# Reading a nanobody interface with macrophage migration inhibitory factor

The starting design is a 125-residue nanobody (VHH) that sits on a largely loop-built surface of its target, macrophage migration inhibitory factor.

Target sequence: MPCLNLSTNVDLDGIDLDPIFAELTKCVSTIMGKPEHFVMVLIKGSVEISFGKNKEAAAYGEVVAMGGLDSAVKKRLIAEIGAILKNRFDIPNTRFFLKVYDTTMAAKLNSKI

Starting nanobody: QVQLVETGGGLVQPGGSLRLSCTASGFRFSLAHMNWVRQAPGKGLEWLSGIRLQGTKKYYADSVKGRFTISRDNAKNTLYLQMNSLQPDDTAVYFCAKGVFYVDGKIVYSKRAIWGQGTQVTVSS

Predicted starting complex, target first:
């Protein structure tokens, strides 16, 4: 089950999030080859972010999944999620960070207990 | 303290033009999408226009498309509405607002929507 968790300092009041959730869900589903009903998307607005000496529009994201997160997938996720954030929220690509967590190793360690 | 103050209203003849200004304080203007809304005498609120953070995307109601132009100056914390080809049915109080958007022909408000006091525009010969 892929989970995309996004935080931004952009004020999301006055933004219709339903089409943005739909676009992000489809993006993750297509890139990772998982059905949309397995994709979770979280968006939190008005979070305090400082990046590069200023508090201008920025975003931080995490993708958590068990497997399927090779470097090509990571590159596509950064590029396409970044494009959605730029188009929908006016967040520059240079101020978007995406961290990827593959939980495969943690699952293997837990199975030995 | 969050505050929005509209200025630039007044009396204008049909076919005339006005430019409204809205000065914001108490929140990070550059991180908020902004809107213009109006209320004609005896009528409900009508959403007119919205603008993204850097002004790269602008949205207009059909009733004002082609006649009104929204813009913003983030360095001055100011939202603008240029109104051209004004007609008597444009007579209203004009508000700038945060936390407002337009869905399925309806204006929708967040619980934390913020409005200015409004500025009167009267179009009359």

All structures and outcomes here are predictions from models, untested by experiment. Numbering is sequential along each chain rather than by an antibody scheme.

In the binder's CDR1, R28 forms a salt bridge with target E48, while L31 rests against target N9 and A57. CDR2 gathers around target D90, and its K57 hydrogen-bonds to target N87. In CDR3, K98 pairs with target D11, S110 and R112 engage target D13, and F101 and V103 lie against target D16.

## Trial 1: S30R/F101V

Problem: What follows from arginine in CDR1 and a smaller hydrophobic residue in CDR3?

Solution: Predicted binding is about unchanged, and the start remains the running best. R30 makes a salt bridge with target E56, which serine only grazed. V101 gives up the ring's packing on target G14 and D16. The effects may cancel, or both may be small.

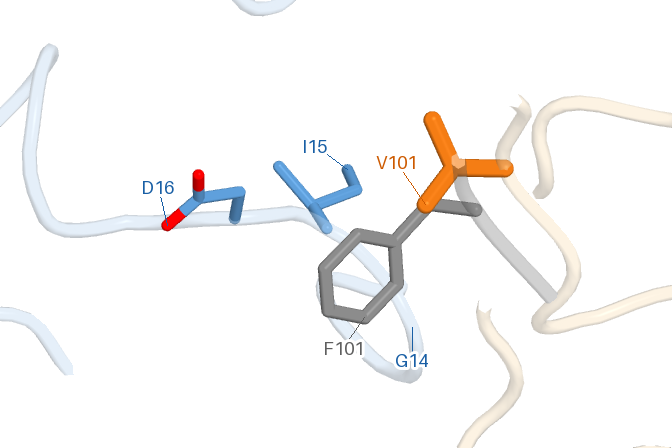
F101V beside target G14, I15 and D16, with the old side chain gray, the new one orange and target residues blue. In every panel, a dashed line is a polar contact in that particular model; the text goes by what most predictions agree on, which may be fewer bonds.

## Trial 2: L31N/F101W

Problem: How does a polar residue at 31 fare alongside a larger ring at 101?

Solution: The pair scores below the running best. L31 had packed on target N9 and A57, and F101 on target G14 and D16. The variant cannot be placed reliably on the target, so no new contacts explain the result.

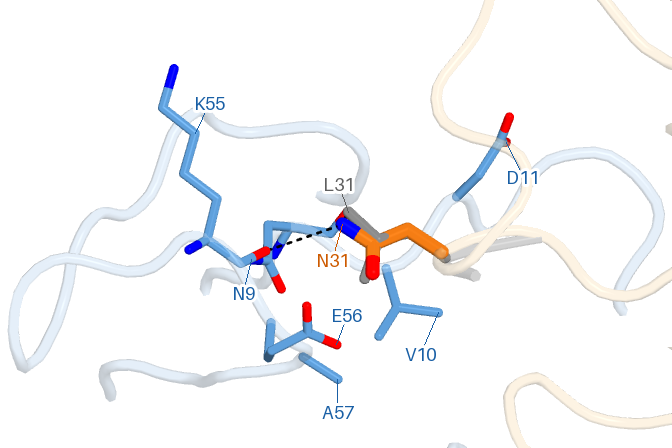
L31N with target N9, V10, D11, K55, E56 and A57.

## Trial 3: Q54S/F101Y

Problem: What happens with a shorter polar side chain in CDR2 and a hydroxyl on the CDR3 ring?

Solution: Predicted affinity rises, making this the running best. S54 keeps the backbone hydrogen bond to target D90 and adds one through its hydroxyl, a natural partner for a carboxylate. Y101 retains packing on target G14 and D16 and extends it to I15. Either change, or both, could be responsible.

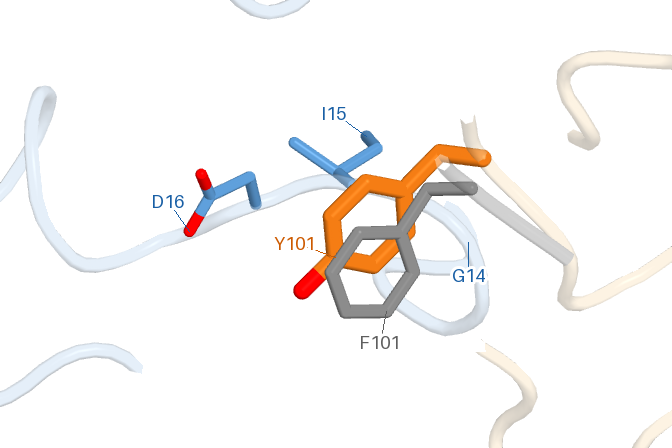
F101Y near target G14, I15 and D16.

## Trial 4: R28E

Problem: What does reversing this CDR1 charge do?

Solution: The change is computed to be unfavorable. R28 forms a salt bridge with target E48, despite lying near the positive target K55. E28 finds no lasting partner, and repulsion from E48 may contribute to the loss.

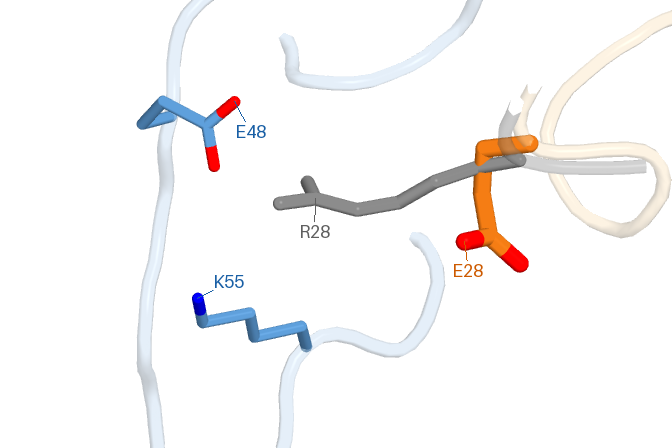
R28E with target E48 and K55.

## Trial 5: R28T

Problem: How does a small, neutral, polar residue do at the same position?

Solution: Threonine is predicted to be tolerated, scoring about level with the running best, which keeps R28. The bridge to target E48 disappears and no stable contact replaces it, suggesting that this bridge is dispensable.

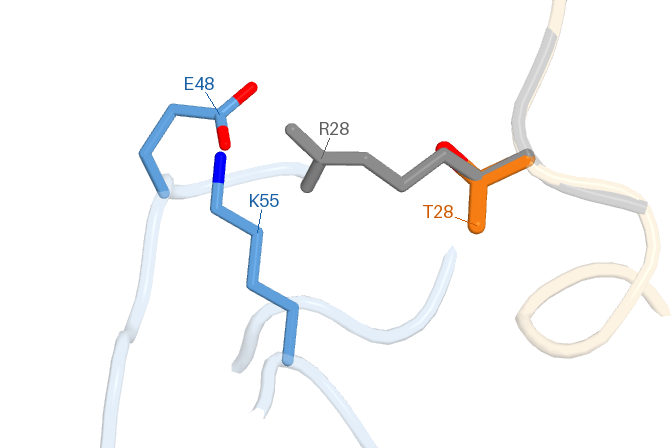
R28T beside target E48 and K55.

## Trial 6: L53I/G99L

Problem: What comes of moving a side-chain branch in CDR2 and replacing a CDR3 glycine with leucine?

Solution: Predicted binding is weaker. I53 still packs on target V10 and D90 but loses the backbone hydrogen bond to D90, although binder S54 now packs there. L99 presses against target D13, which glycine hardly reached. The lost bond or a nonpolar group crowding an acid could each be costly.

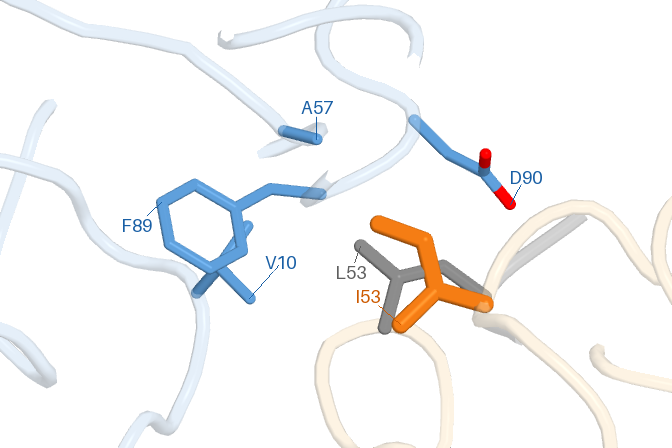
L53I among target V10, A57, F89 and D90.

## Trial 7: Y101D

Problem: What happens when an aspartate replaces this CDR3 ring?

Solution: The change is predicted to be advantageous and joins the running best. Tyrosine packed along target G14, I15 and D16, whereas D101 only brushes them. Binder R52 also loses its hydrogen bond to the backbone of target R88. These contacts do not explain the gain.

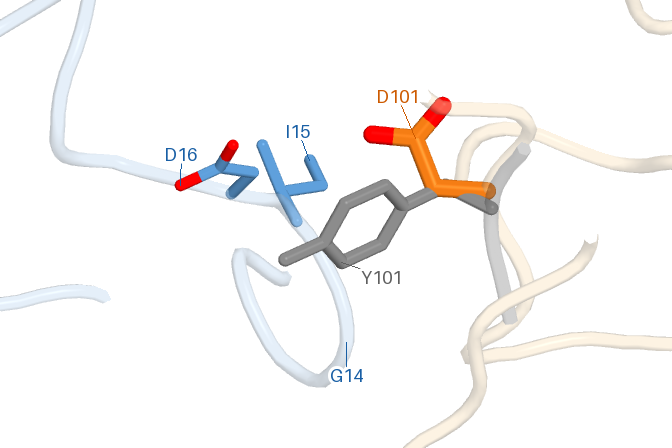
Y101D with target G14, I15 and D16.

## Trial 8: S54K/D101T

Problem: How does the design respond to a new positive charge in CDR2 and removal of a negative one in CDR3?

Solution: Predicted affinity falls. K54 keeps the backbone bond to target D90 but trades serine's side-chain hydrogen bond for packing, without forming a salt bridge. T101 settles against target G14, and binder R52 shifts from D90 to bond with the backbone of target N87 and R88. Losing either the serine or the aspartate may account for the fall.

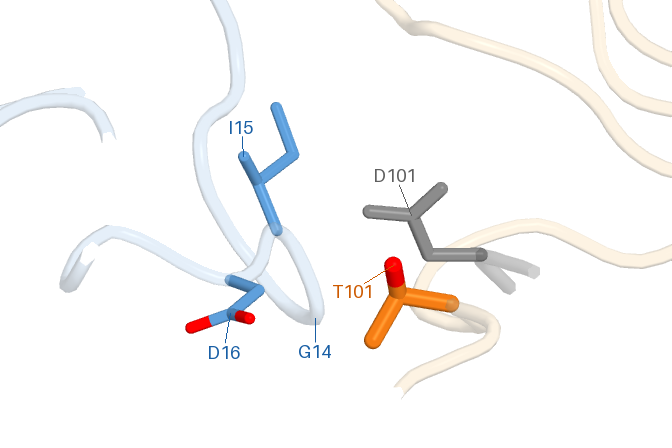
D101T near target G14, I15 and D16.

## Trial 9: R28V

Problem: How does a small hydrophobic residue fare at CDR1 position 28?

Solution: Valine scores below the running best. It loses the bridge to target E48 and holds no other contact, but so did the tolerated threonine. The contacts cannot separate them, though a nonpolar group may suit these charged surroundings less well.

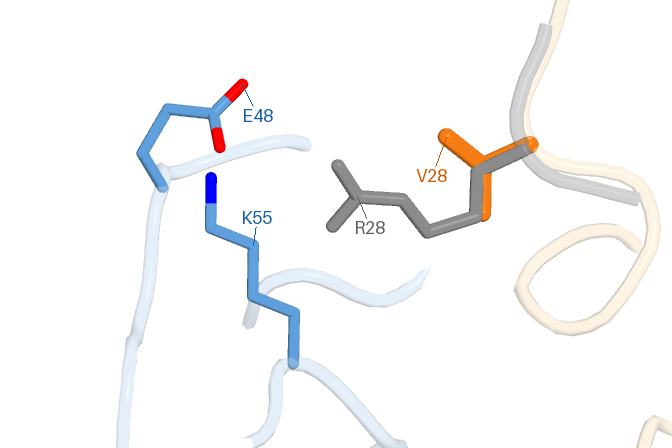
R28V with target E48 and K55.

## Trial 10: R52W/S110R

Problem: What do tryptophan in CDR2 and arginine in CDR3 do together?

Solution: They are predicted to be severely damaging. W52 spreads over target N87 and R88 as well as D90, where arginine packed. R110 abandons serine's hydrogen bond to target D13, instead touching G14 and bonding to the backbone of I15. Bulk at either site may fit poorly despite the added contact.

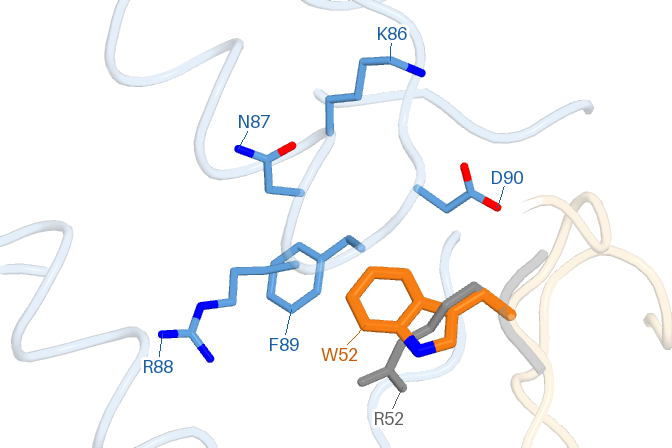
R52W beside target K86, N87, R88, F89 and D90.

## Trial 11: S30K/V103R

Problem: What is the effect of adding positive charges to CDR1 and CDR3?

Solution: Predicted affinity holds about steady, and the running best stands. K30 turns a glancing contact with target E56 into a salt bridge. R103 preserves valine's packing on target D16 and forms bridges with D16 and D18. The cost of stripping water from these charges may offset their attraction.

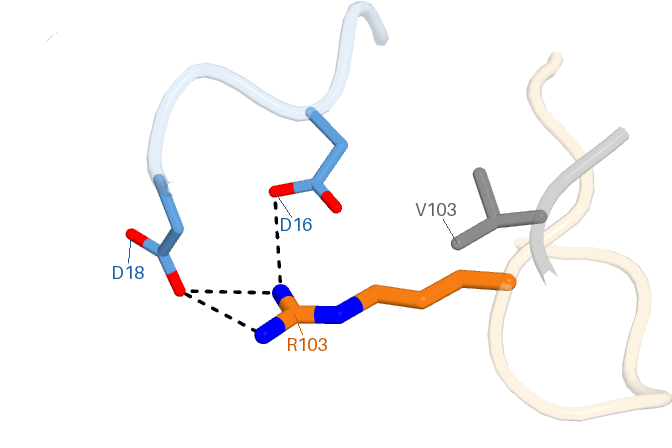
V103R with target D16 and D18.

## Trial 12: R28T/S110G

Problem: What follows when side chains shrink in both CDR1 and CDR3?

Solution: The pair is predicted to be tolerated, without displacing the running best. T28 loses the bridge to target E48, and G110 the hydrogen bond to target D13. Binder K111 and R112 gain backbone hydrogen bonds to D13, and binder K57 bonds to the backbone of target N87, which may compensate.

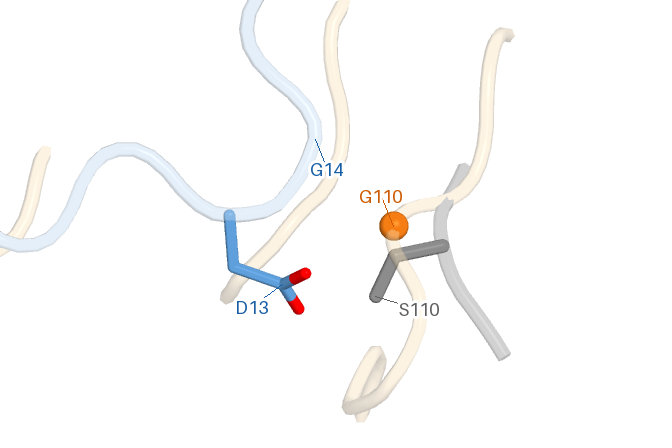
S110G near target D13 and G14.

## Trial 13: L31N

Problem: How does asparagine at CDR1 position 31 do on its own?

Solution: It is computed to be unfavorable. Leucine lies against target N9, E56 and A57. Asparagine keeps the N9 packing and the backbone bond with target D11, and adds hydrogen bonds to the backbone of target N9 and K55. These apparently do not repay the lost packing on E56 and A57.

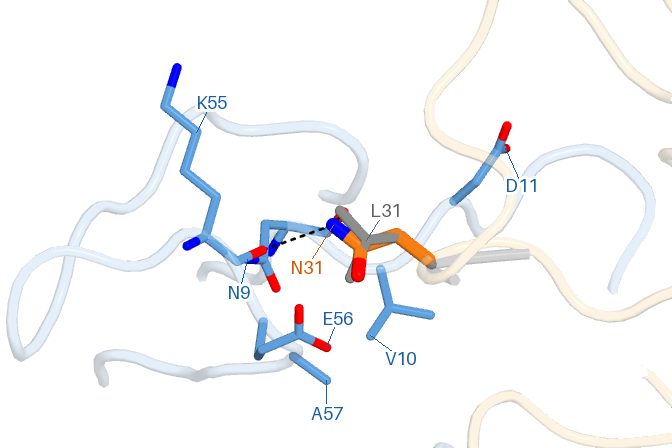
L31N among target N9, V10, D11, K55, E56 and A57.

## Trial 14: V108Y

Problem: What does an aromatic ring do at this peripheral CDR3 position?

Solution: Predicted binding is weaker. Valine only skims target G14, and tyrosine makes no persistent target contact. So small a difference leaves the result unexplained, although the loop's own shape might be affected.

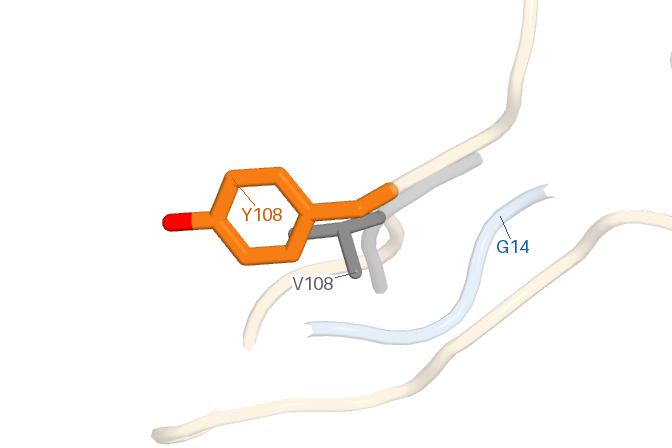
V108Y with target G14.

## Trial 15: V103L

Problem: What comes of lengthening this hydrophobic CDR3 side chain?

Solution: Leucine scores below the running best. Valine packs against target D16, yet the longer leucine scarcely meets it. Since arginine kept that packing in a tolerated pair, maintaining the contact may matter more than size.

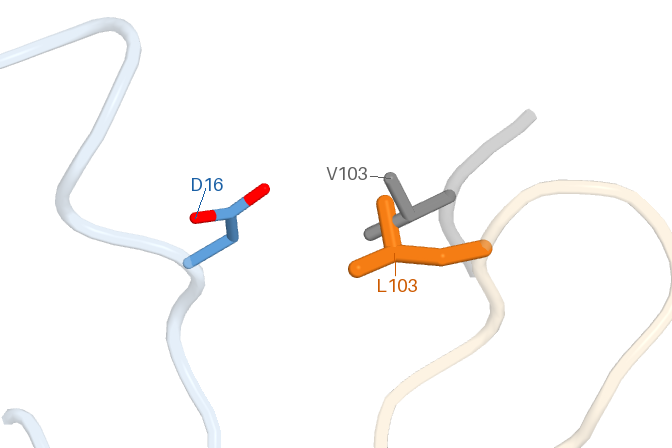
V103L beside target D16.

## Trial 16: L53W/G99K

Problem: How do a large ring in CDR2 and a lysine in CDR3 fare?

Solution: Predicted affinity falls sharply. L53 had fitted against target V10 and D90, with G99 just within reach of target D13 and G14. No trustworthy bound arrangement emerges for the variant, so crowding at either site is only a guess.

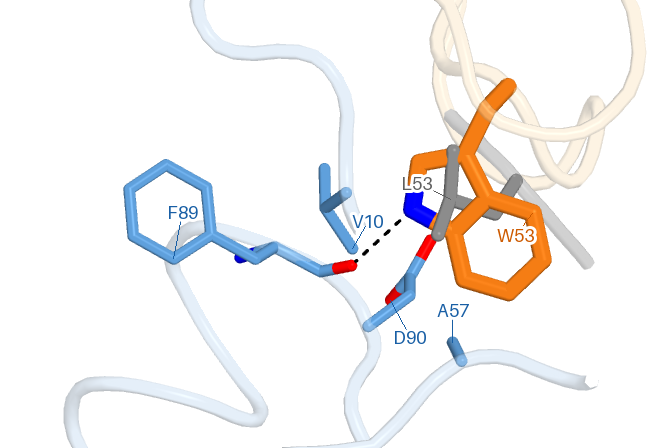
L53W with target V10, A57, F89 and D90.

## Trial 17: G99N/S110Y

Problem: What happens when two small CDR3 residues both grow?

Solution: The pair is computed to be strongly unfavorable. N99 packs on target D13 and G14, which glycine only grazed, and bonds to the G14 backbone. Y110 covers target D13 through D16 but lacks serine's hydrogen bond. Binder R52 and K57 gain bonds to the target backbone, while binder H33 loses its packing on target F89. The extra bulk may shift how the nanobody sits.

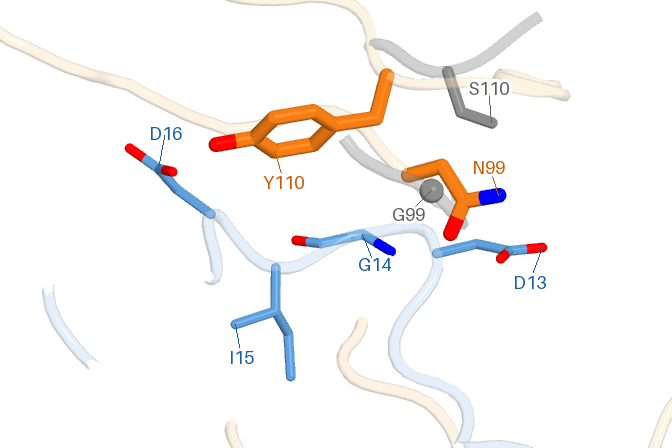
S110Y and G99N near target D13, G14, I15 and D16.

## Trial 18: R52Q

Problem: What does exchanging this CDR2 arginine for a neutral amide do?

Solution: Predicted binding is stronger, and the variant becomes the running best. Q52 keeps arginine's packing on target D90 and adds hydrogen bonds to the backbone of target N87 and R88. Arginine reached that backbone in some designs, but the shorter amide may combine bonding and packing more readily.

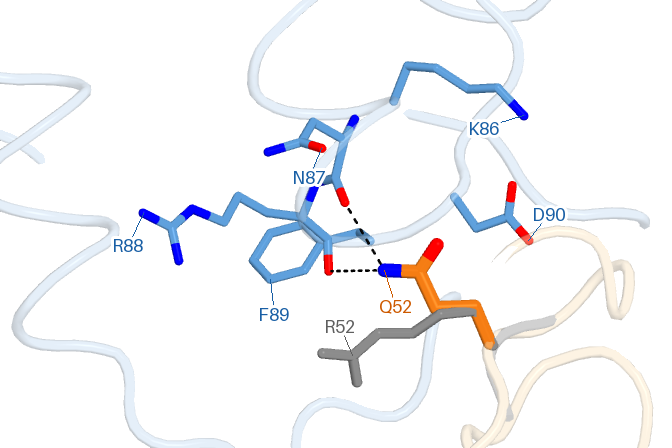
R52Q with target K86, N87, R88, F89 and D90.

## The resulting design: R52Q/Q54S/F101D

The overall best design has this sequence: QVQLVETGGGLVQPGGSLRLSCTASGFRFSLAHMNWVRQAPGKGLEWLSGIQLSGTKKYYADSVKGRFTISRDNAKNTLYLQMNSLQPDDTAVYFCAKGVDYVDGKIVYSKRAIWGQGTQVTVSS

It scores far above the start, and its interface is modelled with confidence. In this model, binder D101 packs on target I15 and hydrogen-bonds to the backbone of target D16. That could explain its benefit, although the bond was not evident when the aspartate first appeared.

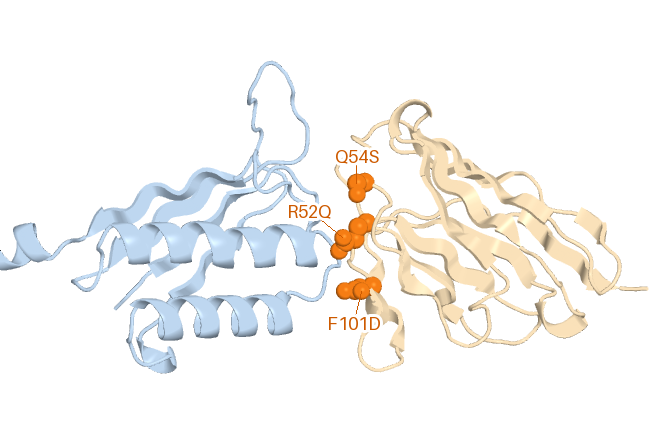
The whole final complex, with the target pale blue, the binder pale orange and side chains that differ from the start as orange spheres.

## What this target wants from a binder

The predictions favor compact hydrogen-bonding side chains in CDR2, facing target N87 through D90. Glutamine at binder position 52 helps on its own, while the support for serine at 54 comes only from paired changes. Leucine is favored at 31 for packing against target N9, E56 and A57, and leucine at 53 is worth retaining against V10 and D90. Binder H33, K57 and K98 also carry contacts, to target F89, N87 and D11 respectively, but were never varied.

Along target D13 through D16, the predictions favor small CDR3 residues: aspartate over tyrosine at 101, valine at 103 and 108, glycine at 99, and serine or perhaps glycine at 110. In CDR1, position 28 accepts arginine or threonine, whereas glutamate and valine lower predicted affinity.

The models argue against adding bulk at binder positions 52, 53, 99 and 110, though that evidence comes entirely from pairs. And although the site is rich in acids, designs with extra salt bridges from positions 30 and 103 show no clear gain in predicted binding.